# A helical minibinder against a Pontibacillus IDEAL domain-containing protein

Our starting design is a 70-residue minibinder whose two helices, joined by a loop, both lie against the target, an IDEAL domain-containing protein from Pontibacillus. Every structure and binding outcome here comes from a computational prediction rather than a measurement.

Target sequence: MYPSYLVTTAFKHEVDCFCTEIRHTNTIIFRKGDRITLTEECQFVEEIGWYTKILLNEMYTAYVVLEEIESLNKMGYLRSFIDIELEINYYEYKVNEALDNKDAHTFHCYVERLERLKEQCYPKAFSSERTD

Starting binder: MKIRRSLKFLLKKVQEVFREFLSFAKKAKKNGKNGSSKQTKEFLRMMYRIEIRRLIEAIENYLKKIKKLQ

The two are predicted to dock like this:
């Protein structure tokens, strides 16, 4: 599919609309748990560089500077889903290893990490409960 | 033994990433076909560099974790 990132730390960033002759630059808030997907749609703006059209949470579309996405990833605001998938695989391995060794502390540690990571990827948008 | 399974998983994910990028590139060439093919190639080159860096970082992070398993 397309390159995808999870927002791990909230940030504000400029986005653009290129759908008319008058370009609109807006600042939007990317919240923790948001999902950004890069698409093959592009625009070049002299003095700035390449924009890519993104999908935010599979609904909102806008253009962002492609090199800024890379920068945000390097700074730790965005995390690639391939990195997340590999980490899930590692946590699942650690959970199974803890079960085999009857290591309750390690089991609970990695189950908590695994659940927290999965919750970041699938926020409880339909839940109205406070905690738990 | 467990490192062999982890490396197999890693290779499978790497192969998936390359396959998906080829699909992405085909769609980009189709989408920009009536516009500028030179601009499309330049965009894809930049996207490819970013994808490779993303993949290398993910691989390094995973290998660090596996190395701790010994």
């Amino acid at each position: 599919m397309y390159p995808s990132y999870l927002v791990t730390t909230a940030f504000k960033h400029e986005v653009d609309c290129f759908c008319t002759e008058i370009r609109h630059t807006n600042t939007i808030i990317f919240r923790k748990g948001d999902r950004i997907t890069l698409t093959e749609e592009c625009q070049f703006v002299e003095e700035i560089g390449w924009y890519t059209k993104i999908l935010l949470n599979e609904m909102y579309t806008a253009y962002v500077v492609l090199e800024e996405i890379e920068s945000l990833n390097k700074m730790g605001y965005l995390r690639s889903f391939i990195d997340i998938e590999l980490e899930i695989n590692y946590y699942e391995y650690k959970v199974n290893e803890a079960l085999d060794n009857k290591d309750a502390h390690t089991f609970h540690c990695y189950v908590e990490r695994l659940e927290r990571l999965k919750e970041q990827c699938y926020p409880k948008a339909f839940s109205s409960e406070r905690t738990d | 033994m467990k490192i062999r399974r982890s490396l197999k998983f890693l290779l499978k994910k790497v192969q998936e990433v390359f396959r998906e990028f080829l699909s992405f590139a085909k769609k980009a060439k189709k989408n920009g076909k009536n516009g500028s093919s030179k601009q499309t190639k330049e965009f894809l080159r930049m996207m490819y560099r970013i994808e490779i860096r993303r993949l290398i970082e993910a691989i390094e992070n995973y290998l660090k974790k596996i190395k701790k398993l010994q």

The binder's first helix runs from target Tyr93, past Leu86 and Ile82, to Tyr2 and Glu40. The second begins at target Trp50 and Leu66 and travels back, past Glu70 and Asp83, to Tyr90. We build each step on the best design so far, the working design, and judge it against that design.

## Step 1: p.Phe24Tyr/p.Glu51Pro

Binder Phe24 rests against target Tyr2, Pro3, Thr39 and Glu40, and binder Glu51 also meets that proline. Changing both brings a large predicted loss. The binder can no longer be placed reliably. Proline probably disrupts the second helix, though the added tyrosine hydroxyl could also contribute.

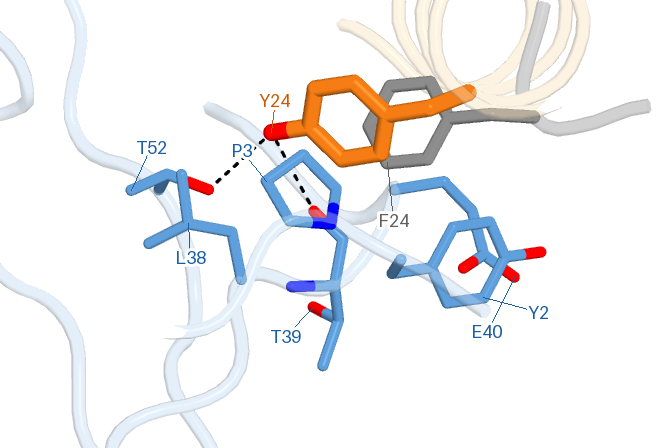
Binder p.Phe24Tyr, with the old side chain gray, the new one orange, and target residues including Tyr2, Pro3 and Glu40 blue. These views use one predicted model apiece and draw its polar contacts as dashes; the text counts only contacts that most of the models share.

## Step 2: p.Ile50Lys/p.Glu57Asn

Binder Ile50 lies on target Leu66 and Glu70, while binder Glu57 just grazes target Asn73. The predicted loss is large, and no dependable arrangement emerges. A charge may be unwelcome in the isoleucine's place, but this pair cannot tell us.

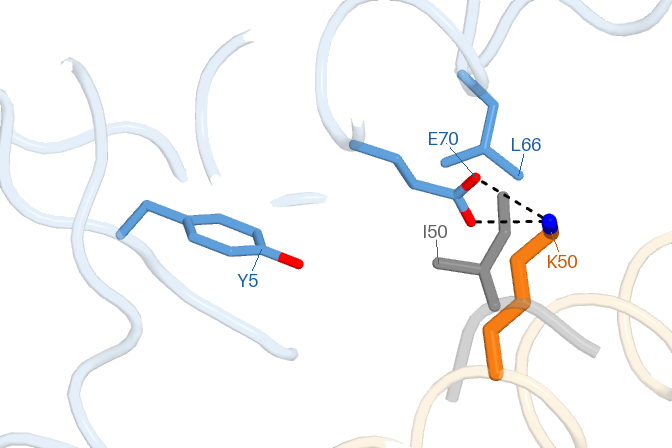
Binder p.Ile50Lys with target Tyr5, Leu66 and Glu70.

## Step 3: p.Ser6Gln

Ser6, early in the binder's first helix, has no lasting target contact. With glutamine, predicted binding is essentially unchanged, so serine stays. Glutamine reaches target Tyr93 while binder Leu69 leaves target Lys94, perhaps an even trade.

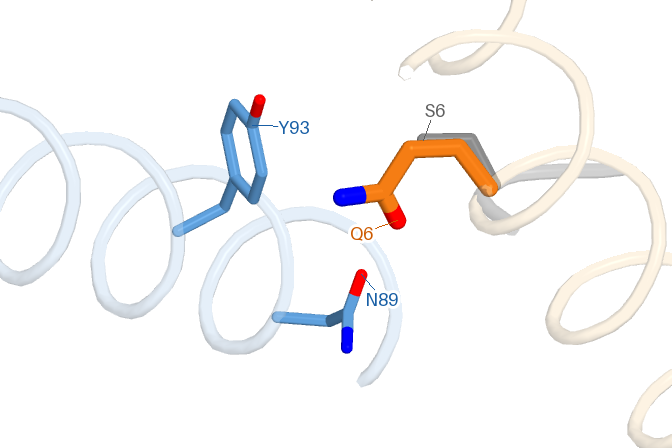
Binder p.Ser6Gln with target Asn89 and Tyr93.

## Step 4: p.Phe43Lys

In the second helix, binder Phe43 nestles among target Glu40, Cys42, Trp50, Thr52 and Leu66. Lysine produces a large predicted loss and leaves the binder's placement uncertain. This largely nonpolar patch probably suits a broad ring better than a charge that must shed water to enter.

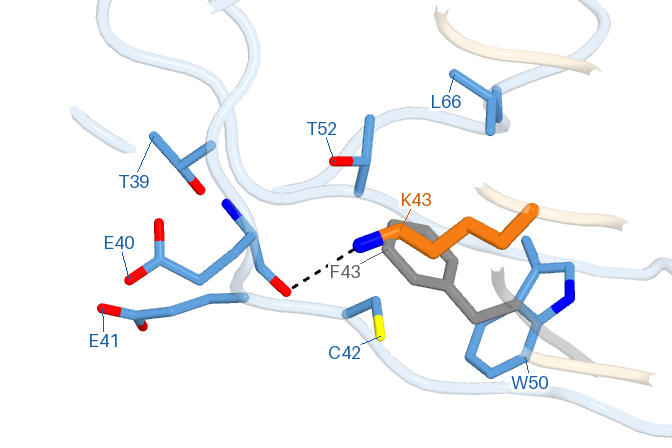
Binder p.Phe43Lys with target residues including Cys42, Trp50 and Leu66.

## Step 5: p.Glu20Asp

Binder Glu20, in the first helix, touches target Met1. Shortening it gives a predicted gain, and Asp20 joins the working design. Aspartate keeps the contact and adds a hydrogen bond to that methionine's backbone. The charge is the same, so better positioning of the carboxylate is the likely reason.

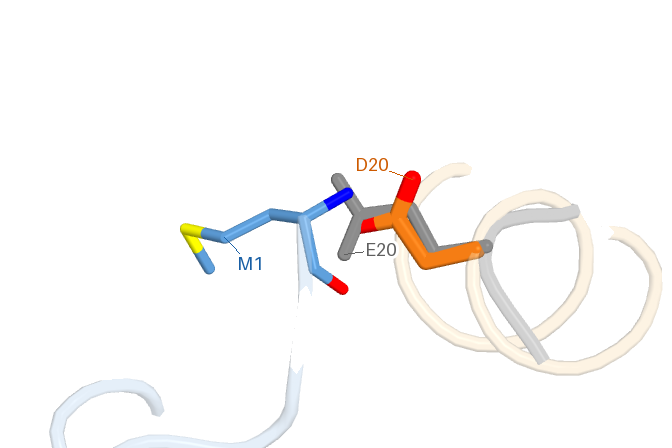
Binder p.Glu20Asp with target Met1.

## Step 6: p.Leu10Lys

Binder Leu10 meets target Leu86, leucine against leucine. Here we see a large predicted loss, with no trustworthy model of the complex. Lysine presumably spoils a hydrophobic contact that holds down the first helix.

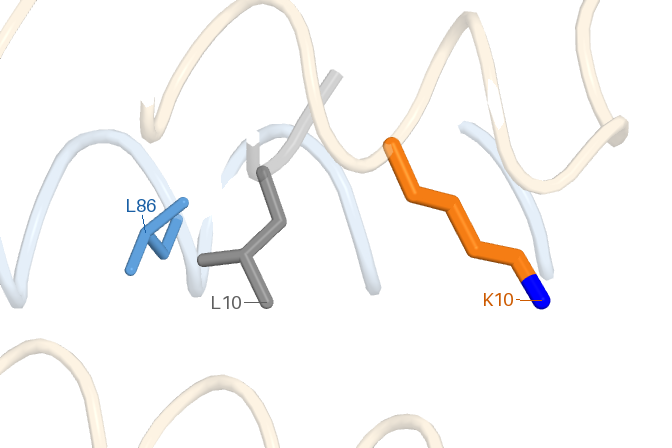
Binder p.Leu10Lys with target Leu86, the variant superimposed on the earlier design's pose.

## Step 7: p.Lys2Leu/p.Phe24Gln

Binder Lys2 leans on target Tyr93 and forms a salt bridge with target Glu97; binder Phe24 covers target Tyr2, Pro3, Thr39 and Glu40. Together the changes cause a large predicted loss. Leucine touches target Tyr93, Asn96 and Glu97 but cannot pair charges, and glutamine holds only target Tyr2, with a hydrogen bond. The missing salt bridge, the missing ring or both could be responsible.

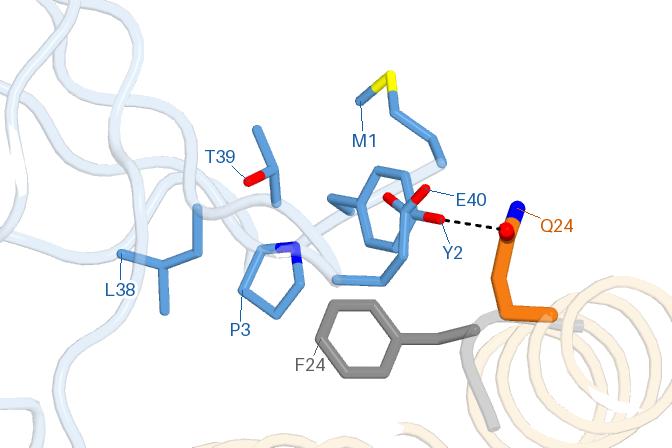
Binder p.Phe24Gln with target residues including Tyr2, Pro3 and Glu40.

## Step 8: p.Ile50Asp

We return to binder Ile50, against target Leu66 and Glu70. Aspartate yields a predicted loss. Its negative charge sits near target Glu70, and binder Phe9, Leu10 and Lys13 all leave target Leu86. Lost nonpolar packing, compounded by repulsion, is a plausible cause.

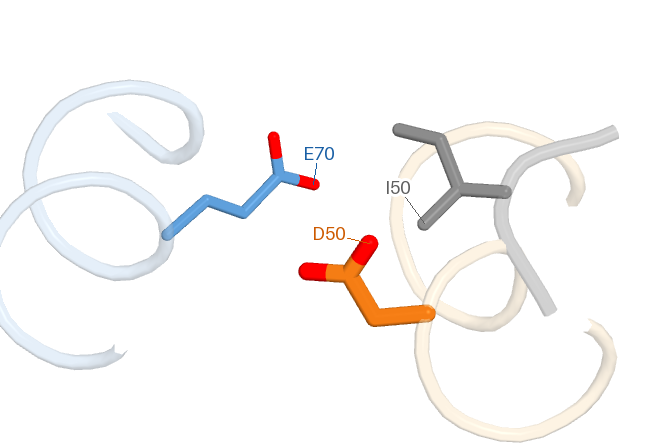
Binder p.Ile50Asp with target Glu70, the old binder superimposed on the new pose.

## Step 9: p.Asn31Lys/p.Phe43Ala

Binder Asn31 brushes target Glu40 and Glu41, while binder Phe43 fills the patch around target Cys42, Trp50 and Leu66. The result is a large predicted loss, without a convincing placement. Removing the ring is a likely cause, consistent with step 4, although alanine's effect is not isolated.

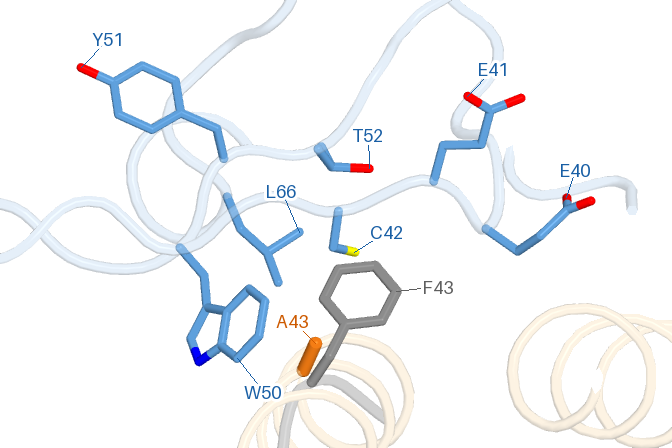
Binder p.Phe43Ala with target residues including Cys42, Trp50 and Leu66.

## Step 10: p.Ile50Glu

Now glutamate replaces binder Ile50 beside target Leu66 and Glu70. A predicted loss follows. Glutamate finds no stable partner, the binder shifts, and its Phe9 and Lys13 come off target Leu86. A longer acid apparently cannot replace the nonpolar side chain either.

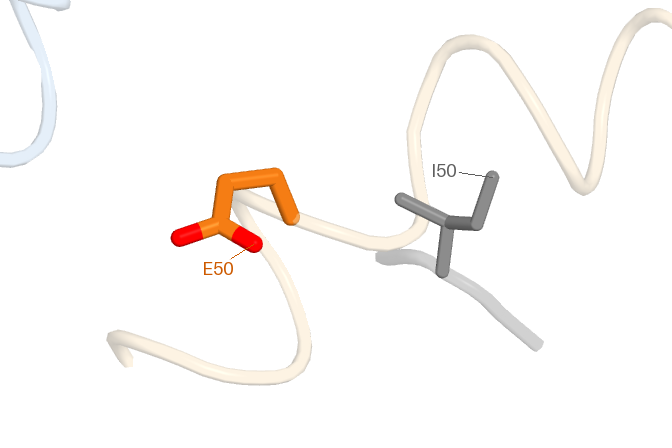
Binder p.Ile50Glu, with the old binder superimposed on the new pose.

## Step 11: p.Phe9Tyr/p.Arg54Asp

Binder Phe9 contacts target Leu86 and Asn89, and binder Arg54 lies against target Tyr5. The pair delivers a predicted gain, and we carry both forward. Tyrosine keeps the old ring's partners. Aspartate hydrogen-bonds to target Tyr5 and Asn73 and touches target Ser80. Next door, binder Arg53 gives up its salt bridge to target Glu70 but escapes the like charge of target Lys74. The new hydrogen bonds may help, though we cannot credit either change alone.

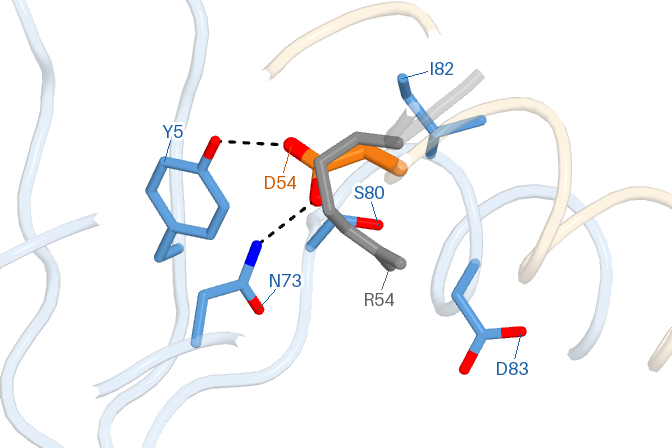
Binder p.Arg54Asp with target residues including Tyr5, Asn73 and Ser80.

## Step 12: p.Val17Tyr

Midway along the first helix, binder Val17 touches target Ile82. Tyrosine brings a predicted gain and enters the working design. Its ring spans target Met1, Phe81 and Ile82, and it hydrogen-bonds to target Glu85. Farther away, binder Lys33 gains backbone pairing with target Cys42. A larger, polar-tipped side chain seems to use surface that valine cannot reach.

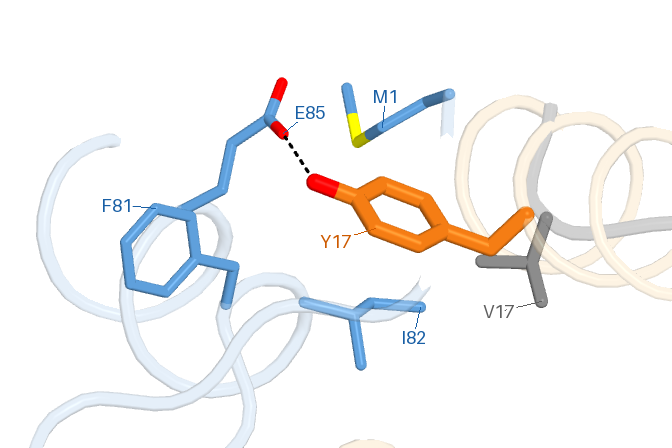
Binder p.Val17Tyr with target Met1, Phe81, Ile82 and Glu85.

## Step 13: p.Asn34Asp

In the loop, binder Asn34 only skims target Gln43 and Phe44. The change registers as a predicted loss. Aspartate makes no persistent contact, and binder Tyr17 slips off target Met1 and Phe81. The local contacts do not explain this.

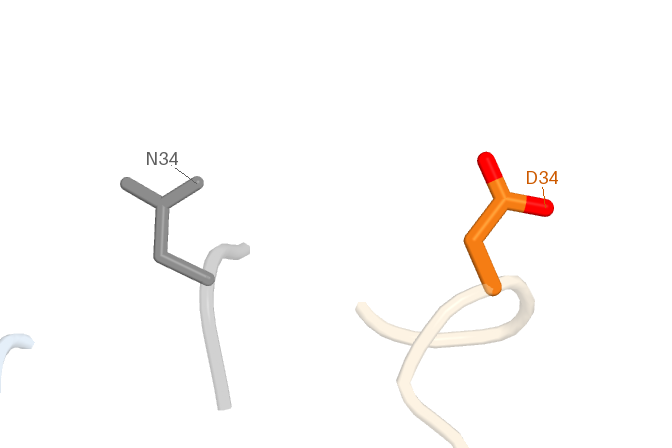
Binder p.Asn34Asp, with the old binder superimposed on the new pose.

## Step 14: p.Tyr9Leu/p.Ala28Phe

Binder Tyr9 rests on target Leu86 and Asn89, and binder Ala28 on target Glu40. We get a large predicted loss, and the docking becomes unreliable. Phenylalanine may crowd the alanine's space, or leucine may cover less than the ring it replaces.

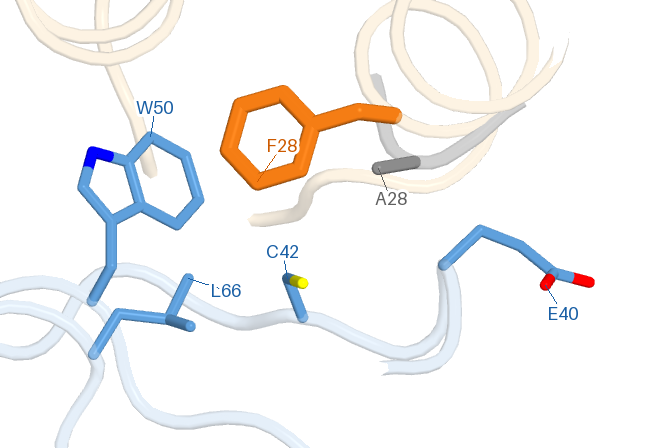
Binder p.Ala28Phe with target Glu40, Cys42, Trp50 and Leu66.

## Step 15: p.Lys13Met/p.Asn61Val

Binder Lys13 touches target Leu86 and forms a salt bridge with target Glu85; binder Asn61 hydrogen-bonds to target Asp83. Replacing both leads to a large predicted loss. Methionine lies along target Ile82, Glu85 and Leu86, valine hardly reaches target Asp83, and binder Tyr17 loses its hydrogen bond. These target acids probably prefer polar partners, though the two changes remain entangled.

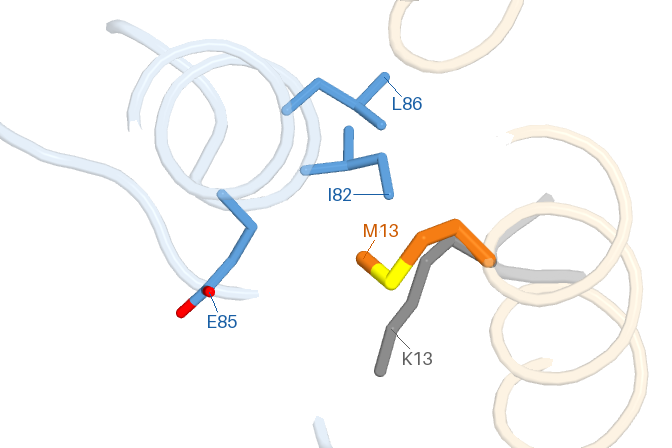
Binder p.Lys13Met with target Ile82, Glu85 and Leu86.

## Step 16: p.Met46Lys

Binder Met46, in the second helix, stretches across target Leu66, Glu67 and Glu70. Lysine comes out as a predicted loss. It touches target Trp50 and forms a salt bridge with target Glu67, but that apparently fails to repay the lost hydrophobic contact with target Leu66.

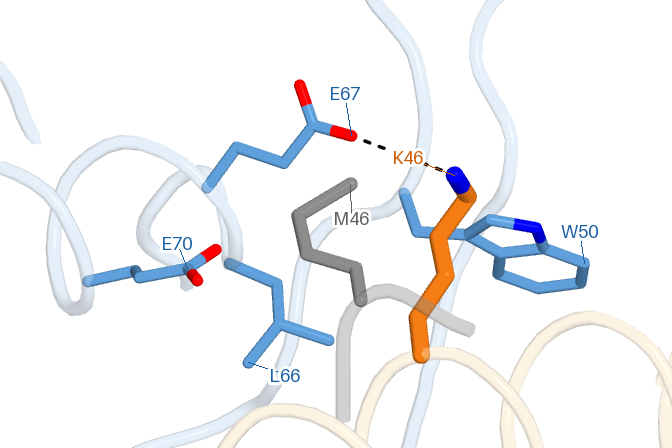
Binder p.Met46Lys with target Trp50, Leu66, Glu67 and Glu70.

## Step 17: p.Ile50Lys

In the current working design, binder Ile50 rests against target Glu70. Lysine, this time alone, gives a large predicted loss. It keeps that contact and hydrogen-bonds to target Tyr5, but binder Tyr17 lets go of target Met1, Phe81 and Glu85. Since charges of both signs fare poorly here, isoleucine's nonpolar shape is probably what matters.

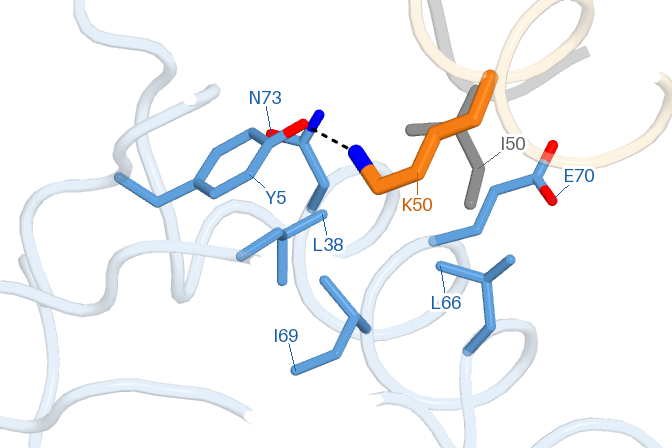
Binder p.Ile50Lys with target residues including Tyr5, Leu66 and Glu70.

## The design with p.Phe9Tyr/p.Val17Tyr/p.Glu20Asp/p.Arg54Asp

The best design overall is the one from step 12. It represents a large predicted gain over the start, and its interface is modelled with confidence.

Final binder: MKIRRSLKYLLKKVQEYFRDFLSFAKKAKKNGKNGSSKQTKEFLRMMYRIEIRDLIEAIENYLKKIKKLQ

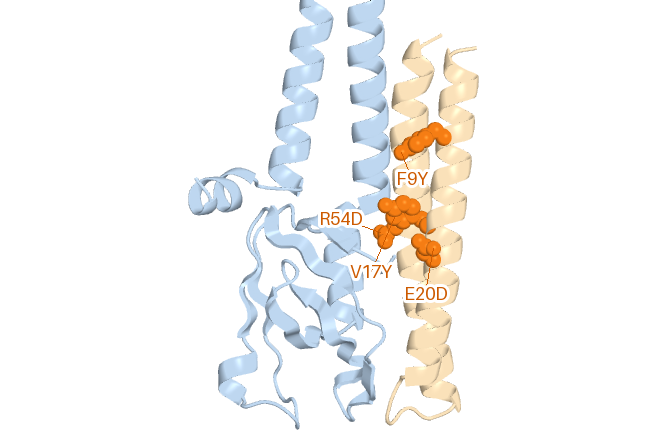
The whole final complex, with the target pale blue, the binder pale orange and the side chains that differ from the start as orange spheres.

## What this target wants from a binder

Along the binder's first helix, the predictions favor nonpolar Leu10 against target Leu86, a polar-tipped ring at position 17 reaching target Phe81 and Glu85, and a short acid at position 20 for the backbone of target Met1. They also support rings at binder positions 9 and 24, a small residue at 28, and lysines at 2 and 13 facing target acids, though only through paired changes.

Along the second helix, they favor aromatic Phe43 and nonpolar Met46 and Ile50, covering the surface around target Trp50, Leu66 and Glu70. Beyond that, paired changes point to short hydrogen-bonding side chains: binder Asp54 for target Tyr5 and Asn73, and binder Asn61 for target Asp83.

The predictions disfavor lysine at binder positions 10, 43 and 46, either charge at 50, aspartate at 34, and probably proline within the second helix. A new salt bridge or hydrogen bond is not expected to help when it costs the nonpolar packing that appears to carry this interface.